# An antibody Fv against a helical DUF2508 protein

A tyrosine on a helical face of the target is the residue to watch. In the starting model, three antibody loops converge on it, meeting its ring and its hydroxyl. The target is a DUF2508 domain-containing protein from Anaerobranca, possibly just one domain of it.

Target sequence: MKEILELSKQLQEAIKRRDQYELQANLVDKELFDAIYSKYLAEVEYINYIIKQAKALYDREDFHILRKKKNGRKIK

Starting Fv: VH: EVQLVESGGGLVQPGGSLRLSCAASGLIFSDYAKRWVRQAPGKGLEWVSLILTQGNKRYADSVKGRFIISRHNSKNILYLQMNSLRAEDTAVYFCAREQSDAGLDVWGQGTAVTVSA VL: DIQLTQSPSFLSASVGDRVTITCRASQGISNMVAWYQQKPGRAPKLLIYAADRLQSGVPSRFSGSGSGTVFTLTISSLQPEDFATYYCQQGWSADLTFGQGTKLEIK

The two are predicted to dock like this:
């Protein structure tokens, strides 16, 4: 239970960072866009890693808690 | 397990329009960057467009102002609206998912677009 | 605009051969190179990412190396199913570019 809640916190923080990088990449020059895009991609991969860890290590009830987190995302 | 399927290709006259669709299954479509990549007959691969998770978009210079990438997250569908089509837009169009190290790890089968009079 | 030049553009080889394909970038791109295999009428398939990382499900006879401006794809013992066109791709810029391709045919 505590481990699922910590993964949920890490997931929400990674989602916030990904969305902030995407926002920062708006209306910037190409060099800055490329730098920010690299960071955006890293957060996308980290989010996917967290989701895979949760699915592999926890039962469906614990995974359901992660899917109910803010941002309205559903994990398929 | 992750699959992308393109549709909407066909024969169209110069100056015409066409909308391509890319349906996704078995993945969290809205969380990944998505791209359109095209391949003219007998030629190499050319990046066309990019859309990020929240809808930020980028285009190759050759299509900027004529093509519009978009998506519908609840249906896992990616779109490419192609306007003012030219003969040089003739190609097979692929949708693809981008992973963090600049690899396109999932591709659709492609849909063919032919622009001729 | 980052240009990628592959060599050779065309390669004829026999089953069992060791083959090497080179990709040269017009500027430094660190390890931000991917390699793809494409058979006629099919989508490209990712083989190698980050210059030397093997994609899941790809046979271990495929390997990648390089950094900076020069990258190689190596097939250690060519199999009948490996006859295809191979592309390198840079991801240093979000404006992705691909090499012109290397067609690998049976001798």
């Amino acid at each position: 239970m505590k481990e699922i809640l910590e993964l949920s916190k890490q997931l929400q923080e990674a989602i916030k960072r990904r969305d902030q990088y995407e926002l920062q990449a708006n209306l910037v020059d190409k060099e800055l866009f490329d730098a920010i895009y690299s960071k955006y991609l890293a957060e996308v991969e980290y989010i996917n890693y967290i989701i895979k860890q949760a699915k592999a290590l926890y039962d469906r009830e614990d995974f359901h808690i992660l899917r109910k987190k803010k941002n309205g995302r559903k994990i398929k | 397990e992750v699959q992308l399927v393109e549709s909407g290709g066909g024969l169209v006259q110069p100056g015409g329009s066409l909308r391509l669709s890319c349906a996704a299954s078995g993945l969290i479509f809205s969380d990944y960057a998505k791209r359109w990549v095209r391949q003219a007959p007998g030629k190499g691969l050319e990046w066309v467009s990019l859309i990020l998770t929240q809808g930020n978009k980028r285009y190759a210079d050759s299509v900027k102002g004529r093509f519009i990438i978009s998506r519908h997250n609840s249906k896992n569908i990616l779109y490419l609206q192609m306007n003012s089509l030219r003969a040089e837009d003739t190609a097979v169009y692929f949708c693809a998912r981008e992973q963090s190290d600049a690899g396109l790890d999932v591709w659709g089968q492609g849909t063919a677009v032919t622009v001729s009079a | 605009d980052i240009q990628l030049t592959q060599s050779p553009s065309f390669l004829s080889a026999s089953v069992g051969d060791r083959v090497t394909i080179t990709c040269r970038a017009s500027q430094g791109i660190s390890n931000m190179v991917a390699w793809y295999q494409q058979k006629p009428g099919r989508a490209p398939k990712l083989l190698i990412y980050a210059a030397d990382r093997l994609q899941s499900g790809v046979p271990s006879r495929f390997s990648g190396s390089g950094s900076g401006t020069v990258f190689t794809l190596t097939i250690s013992s060519l199999q009948p199913e490996d006859f295809a066109t191979y592309y390198c791709q840079q991801g240093w810029s979000a404006d992705l570019t691909f090499g012109q391709g290397t067609k690998l045919e049976i001798k």

Numbering runs sequentially along each chain, rather than by an antibody scheme. H: and L: mark the binder's heavy and light chains, and unprefixed residues belong to the target. Every structure and outcome here is a computed prediction, with no experiment behind it.

That tyrosine is Tyr37. CDR-H2 covers the neighbouring patch around Arg18, Glu22 and Tyr40, CDR-H3 lies by Leu41 and Glu45, and CDR-L3 meets Lys30, Phe33 and Asp34. Each step makes one mutation in the template, meaning the best design so far, and is judged against it.

## Step 1: H:L50M

H:Leu50, in CDR-H2, rests against Phe33 and Tyr37. With methionine there, the predicted verdict is a large loss. The new side chain keeps Tyr37 but lets go of Phe33. Elsewhere, H:Arg35 gains a hydrogen bond to Tyr37, H:Asn56 reaches Asn26, and H:Ile28 leaves Ile51. Branched leucine probably fits these two rings better than a flexible, linear chain does.

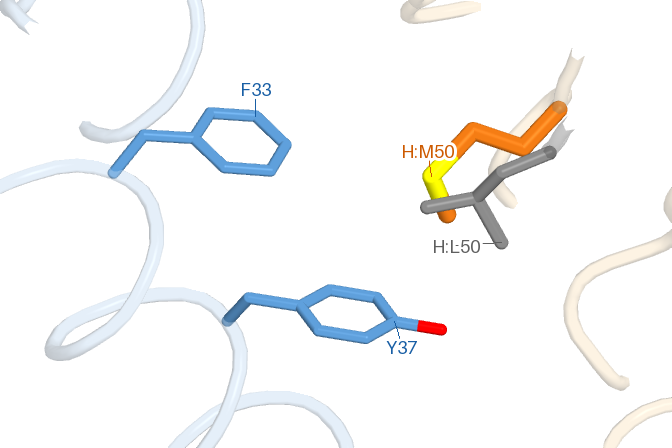
H:L50M beside Phe33 and Tyr37, with the old side chain in gray, the new one in orange and target residues in blue. Only one of the repeated predictions is pictured each time, with dashes for its possible hydrogen bonds; the text follows the consensus of the predictions, so the two can differ.

## Step 2: L:L96F

L:Leu96, in CDR-L3, has no persistent contact with the target. The phenylalanine variant's modelled grip is about as tight as before. The ring finds no partner on the target either, so it seems to be accommodated without adding anything. We keep leucine.

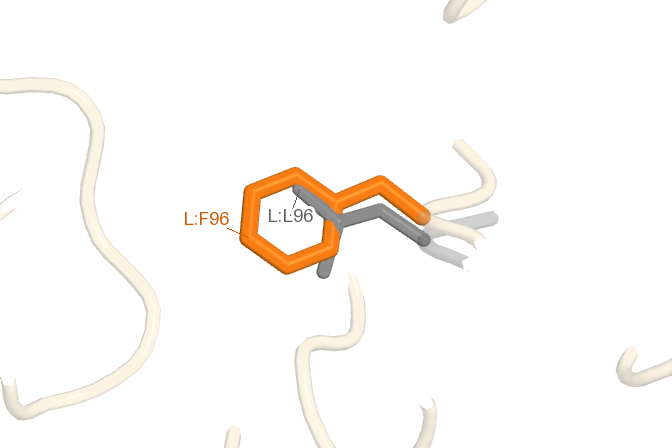
L:L96F, with no target residue near enough to draw.

## Step 3: H:D101H

H:Asp101, in CDR-H3, also lacks a lasting contact. With histidine in its place, the complex is predicted to form more readily, and this becomes the template. The imidazole lies against Glu45 and H:Arg35 hydrogen-bonds to Tyr37, while the H:Ile28 contact with Ile51 and the H:Asp31 salt bridge to Arg18 go. Removing a negative charge near Glu45 may matter as much as the new contact.

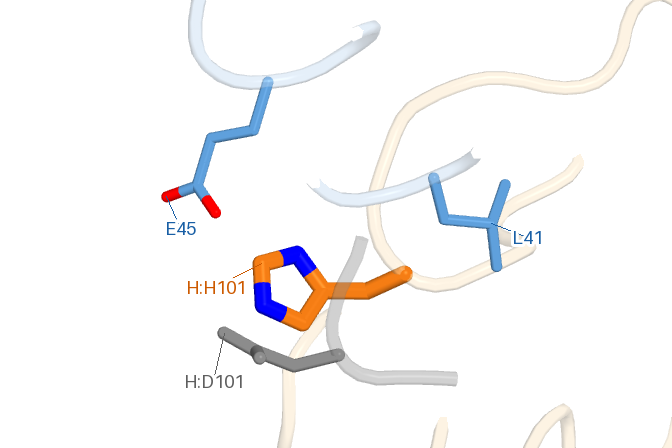
H:D101H with Leu41 and Glu45.

## Step 4: H:L52F

In this template, H:Leu52 of CDR-H2 sits against Glu22 and Tyr40. The phenylalanine variant underperforms in predicted binding. Its ring keeps both partners and adds Phe33 and Tyr37, while H:Asn56 trades its hydrogen bond to the Glu22 backbone for bonds to the Glu22 side chain and Asn26. Touching more residues is no guarantee of a better fit, and the extra bulk may be nudging the loop out of place.

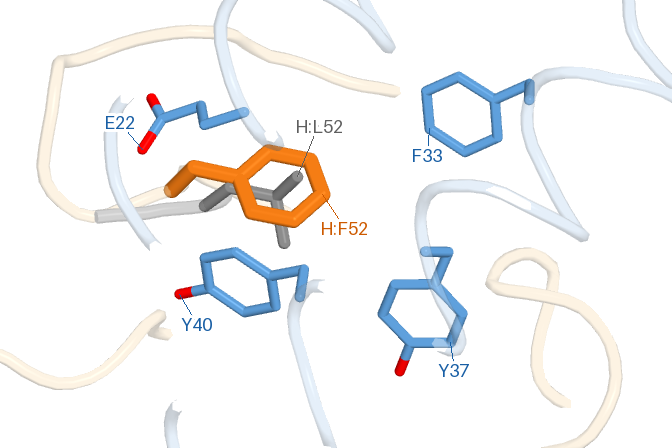
H:L52F among Glu22, Phe33, Tyr37 and Tyr40.

## Step 5: H:F29L

H:Phe29, in CDR-H1, only grazes Ile75 and Lys76 at the target's C-terminus. Changing it to leucine destabilizes the modelled complex. Leucine makes no consistent contact, but so little is lost that contacts hardly explain the result. Phenylalanine at this position often supports the CDR-H1 fold, which could be its job here.

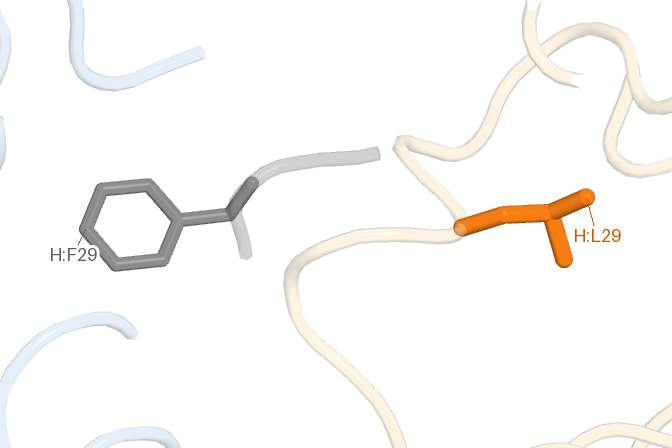
H:F29L, with the old binder laid onto the new pose and no target residue near enough to draw.

## Step 6: H:S100K

H:Ser100, in CDR-H3, nestles against Glu45. For lysine, the computed verdict is a heavy loss. No salt bridge appears: the lysine has no stable contact, and H:His101 loses Glu45 too, although H:Thr53 picks up Tyr40. I suspect the loop runs too close to the helix for a long side chain, whatever its charge.

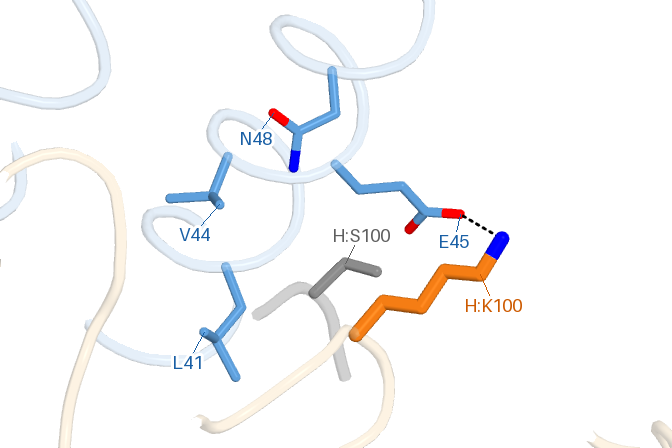
H:S100K near Leu41, Val44, Glu45 and Asn48.

## Step 7: H:L52N

Here asparagine replaces H:Leu52, the neighbour of Glu22 and Tyr40. The predicted grip is far looser than the template's. The variant has no reliable placement on the target, so we cannot read new contacts. Asparagine is close to leucine in size, which suggests that the problem is burying a polar amide where a hydrocarbon sat.

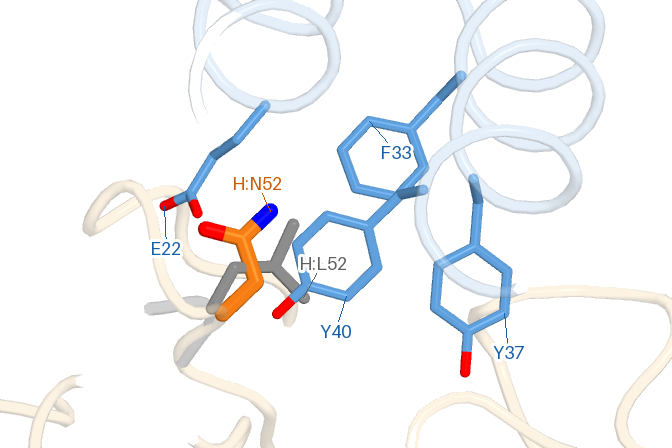
H:L52N laid onto the template's pose, with Glu22, Phe33, Tyr37 and Tyr40.

## Step 8: L:S93G

L:Ser93, in CDR-L3, hydrogen-bonds to both Lys30 and Asp34. With glycine, the complex is expected to form less readily. Both bonds go, leaving a glancing touch on Asp34, while H:Thr53 gains Tyr40. A small hydroxyl can accept from lysine and donate to aspartate, which probably makes serine well suited to this charged pair.

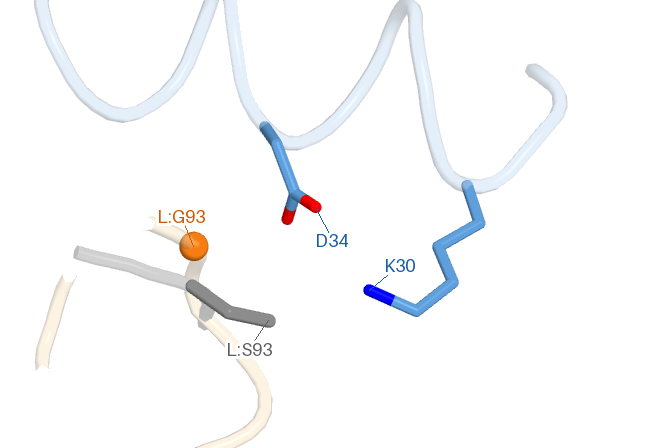
L:S93G with Lys30 and Asp34.

## Step 9: H:T53P

H:Thr53, in CDR-H2, leans on Arg18 and hydrogen-bonds to it and to Glu22, the latter through both side chain and backbone. The proline variant outperforms the template in predicted binding and takes its place, carrying H:D101H along. Proline gives up those hydrogen bonds and settles against Arg18 and Tyr40. In CDR-H3, H:Ser100 gains Val44 and H:His101 loses Glu45. A compact nonpolar ring that also stiffens the loop may be worth more than the polar contacts it replaces.

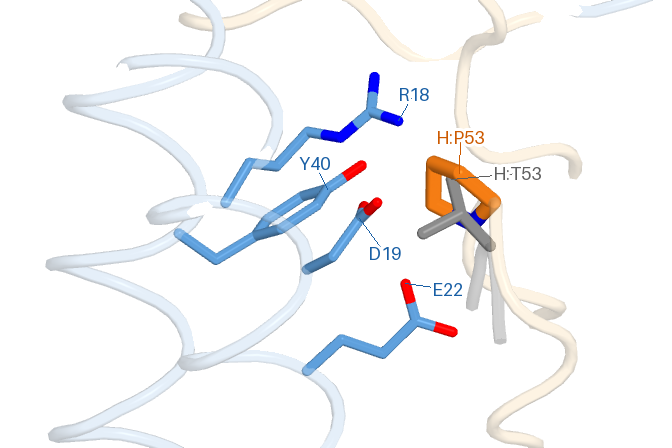
H:T53P with Arg18, Asp19, Glu22 and Tyr40.

## Step 10: H:Q54L

Next door, H:Gln54 lies across Asp19 and Glu22 and bonds to Glu22 through its backbone. Leucine leaves the computed stability of the complex essentially unchanged. It preserves all of those contacts and adds Leu23. The backbone bond, available to either residue, may be what counts. Glutamine stays.

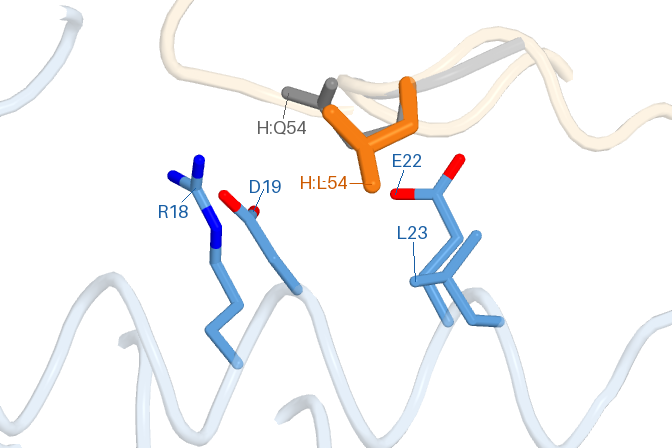
H:Q54L with Arg18, Asp19, Glu22 and Leu23.

## Step 11: H:S100A

H:Ser100 now touches both Val44 and Glu45. For alanine, the predicted verdict is a loss. The same two contacts remain, so they do not account for the difference. Taken with the lysine result, this suggests that small size is necessary but insufficient; the hydroxyl may help shape the loop or suit the polar surroundings.

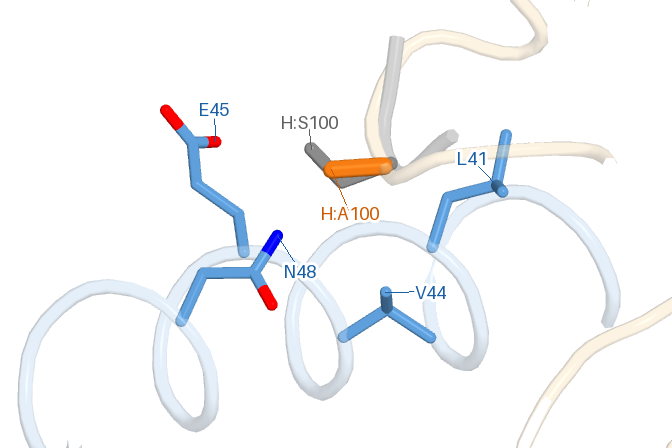
H:S100A near Leu41, Val44, Glu45 and Asn48.

## Step 12: L:L96I

In the current template, L:Leu96 just brushes Tyr37. The isoleucine variant's modelled grip is much looser. That faint contact disappears, which seems too little to explain the drop, especially as phenylalanine was tolerated without it in an earlier template. Unlike leucine and phenylalanine, isoleucine branches at the beta carbon, and might disturb CDR-L3 or its fit against the heavy chain.

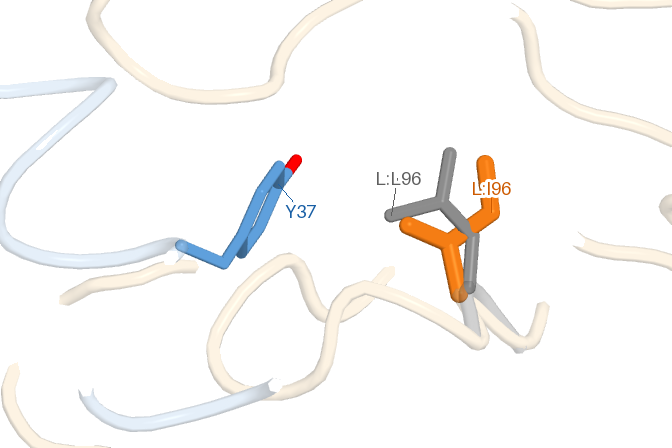
L:L96I beside Tyr37.

## Step 13: L:S93R

L:Ser93 still bridges Lys30 and Asp34. With arginine, the complex is predicted to form far less readily. Arginine lies against Asp34 but makes neither hydrogen bond, and the whole pose shifts. CDR-H2 gains contacts with Asp19, Asn26 and Tyr37, while H:Ser100 loses Val44. As with glycine, the missing hydroxyl is a likely cause, compounded here by bulk and a positive charge near Lys30.

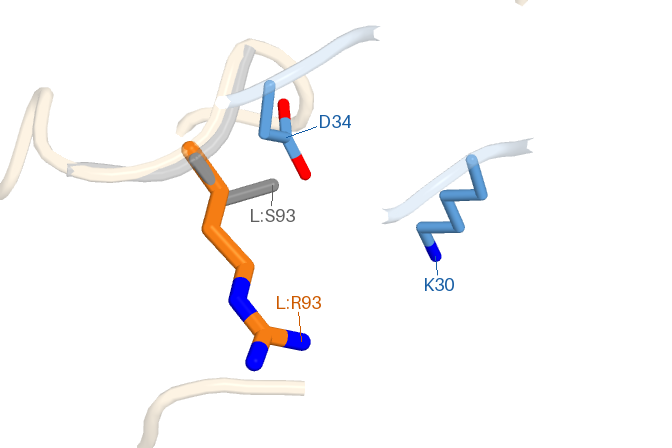
L:S93R with Lys30 and Asp34.

## Step 14: H:R58K

H:Arg58, in CDR-H2, rests on Phe33, with its charge close to that of Lys30. The lysine variant falls far below the template in predicted binding. It keeps Phe33 and no longer sits so near Lys30, and H:Gln54 and H:Asn56 add hydrogen bonds to Asp19 and Asn26. These changes look favourable and do not explain the outcome. Perhaps a flat guanidinium covers the aromatic ring in a way that lysine cannot.

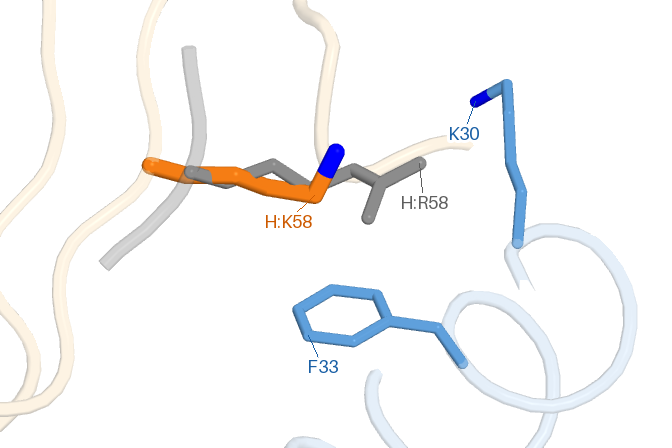
H:R58K with Lys30 and Phe33.

## Step 15: H:P53W

H:Pro53 is tucked against Arg18 and Tyr40. Tryptophan there strongly destabilizes the modelled complex. It keeps Arg18, reaches Arg73 and makes backbone hydrogen bonds to Glu22 and Tyr40, while H:Gln54 bonds to Asp19. But the side chain no longer lies against Tyr40. Since threonine also trails proline, a compact, rigid fit seems more valuable here than backbone bonds or reach.

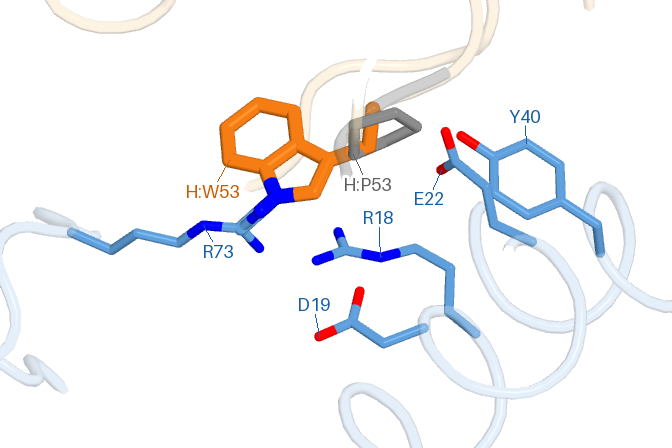
H:P53W with Arg18, Asp19, Glu22, Tyr40 and Arg73.

## Step 16: H:N56L

H:Asn56, in CDR-H2, touches Glu22 and holds it twice: backbone to the glutamate's side chain, and side chain to its backbone. For leucine, the computed verdict is a loss. The first bond survives, and leucine spreads onto Ala25, Asn26 and Phe33, but the second bond goes. H:Leu52 moves against Tyr37 as H:Glu98 loses its close fit there. The added nonpolar contact apparently does not repay the loss of the amide's bond.

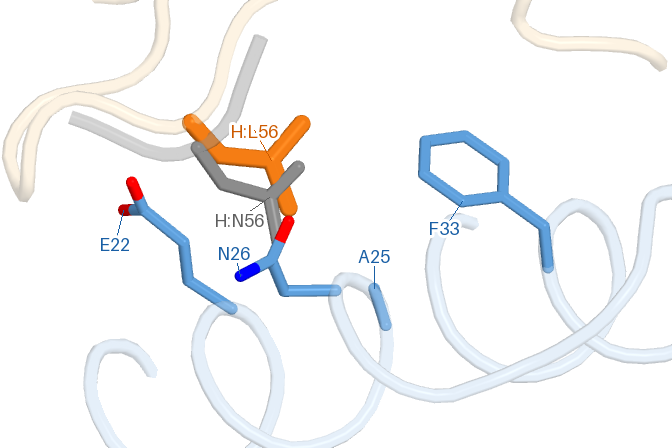
H:N56L with Glu22, Ala25, Asn26 and Phe33.

## Step 17: H:L52E

Glutamate replaces H:Leu52, which still lies against Glu22 and Tyr40. The variant's predicted grip is far looser. As with asparagine, no trustworthy pose emerges. A carboxylate here would probably be partly buried and face the like charge of Glu22. Together, the three substitutions argue for a nonpolar residue of about leucine's size.

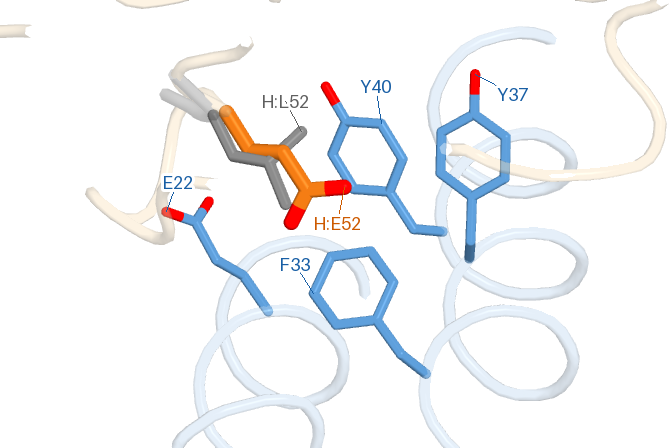
H:L52E laid onto the template's pose, with Glu22, Phe33, Tyr37 and Tyr40.

## The design with H:D101H and H:T53P

The best design is the template from step 9. It carries these two mutations, is predicted to bind better than the starting Fv, and has a confidently modelled interface.

Final Fv: VH: EVQLVESGGGLVQPGGSLRLSCAASGLIFSDYAKRWVRQAPGKGLEWVSLILPQGNKRYADSVKGRFIISRHNSKNILYLQMNSLRAEDTAVYFCAREQSHAGLDVWGQGTAVTVSA VL: DIQLTQSPSFLSASVGDRVTITCRASQGISNMVAWYQQKPGRAPKLLIYAADRLQSGVPSRFSGSGSGTVFTLTISSLQPEDFATYYCQQGWSADLTFGQGTKLEIK

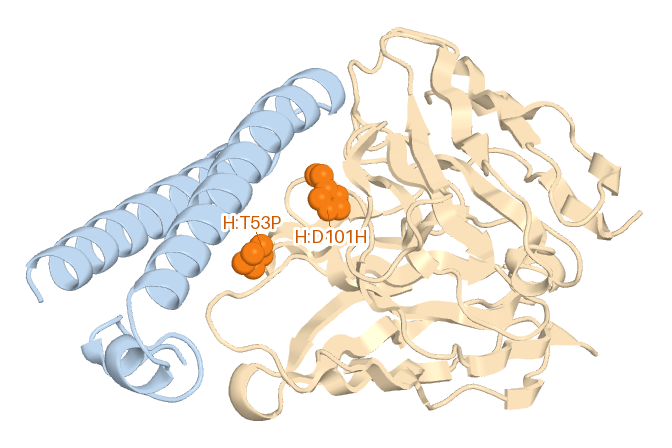
The final complex, with the target in pale blue, the binder in pale orange and the side chains that differ from the start as orange spheres.

## What this target wants

The predictions favor a binder that wraps Glu22 in hydrogen bonds from the backbone of CDR-H2 positions 54 to 56 and the amide of H:Asn56. Beside them belong compact nonpolar residues: H:Leu52 against Glu22 and Tyr40, and H:Pro53 against Arg18 and Tyr40. Position H:54 accepts glutamine or leucine.

Around the aromatic pair, the models prefer leucine at H:50 and arginine at H:58, while H:Arg35 and H:Glu98 hydrogen-bond to Tyr37. CDR-L3 supplies the hydroxyl of L:Ser93 for Lys30 and Asp34, L:Ala94 against Phe33 and Tyr37, and L:Asp95 as a salt-bridge partner for Lys30.

Toward Val44 and Glu45, serine is favored at H:100 and histidine over aspartate at H:101, although the histidine has no lasting contact in the final model. H:Tyr32 and H:Gln99 bond to Asn48. H:Phe29 is worth keeping, and in that model it nestles among Ile51, Lys55, Leu66 and Ile75.

The predictions argue against polar or acidic residues at H:52, large rings at H:52 and H:53, long basic side chains at H:100 and L:93, and isoleucine at L:96. On this surface, neither a conservative swap nor a broader set of contacts can be assumed to preserve predicted binding.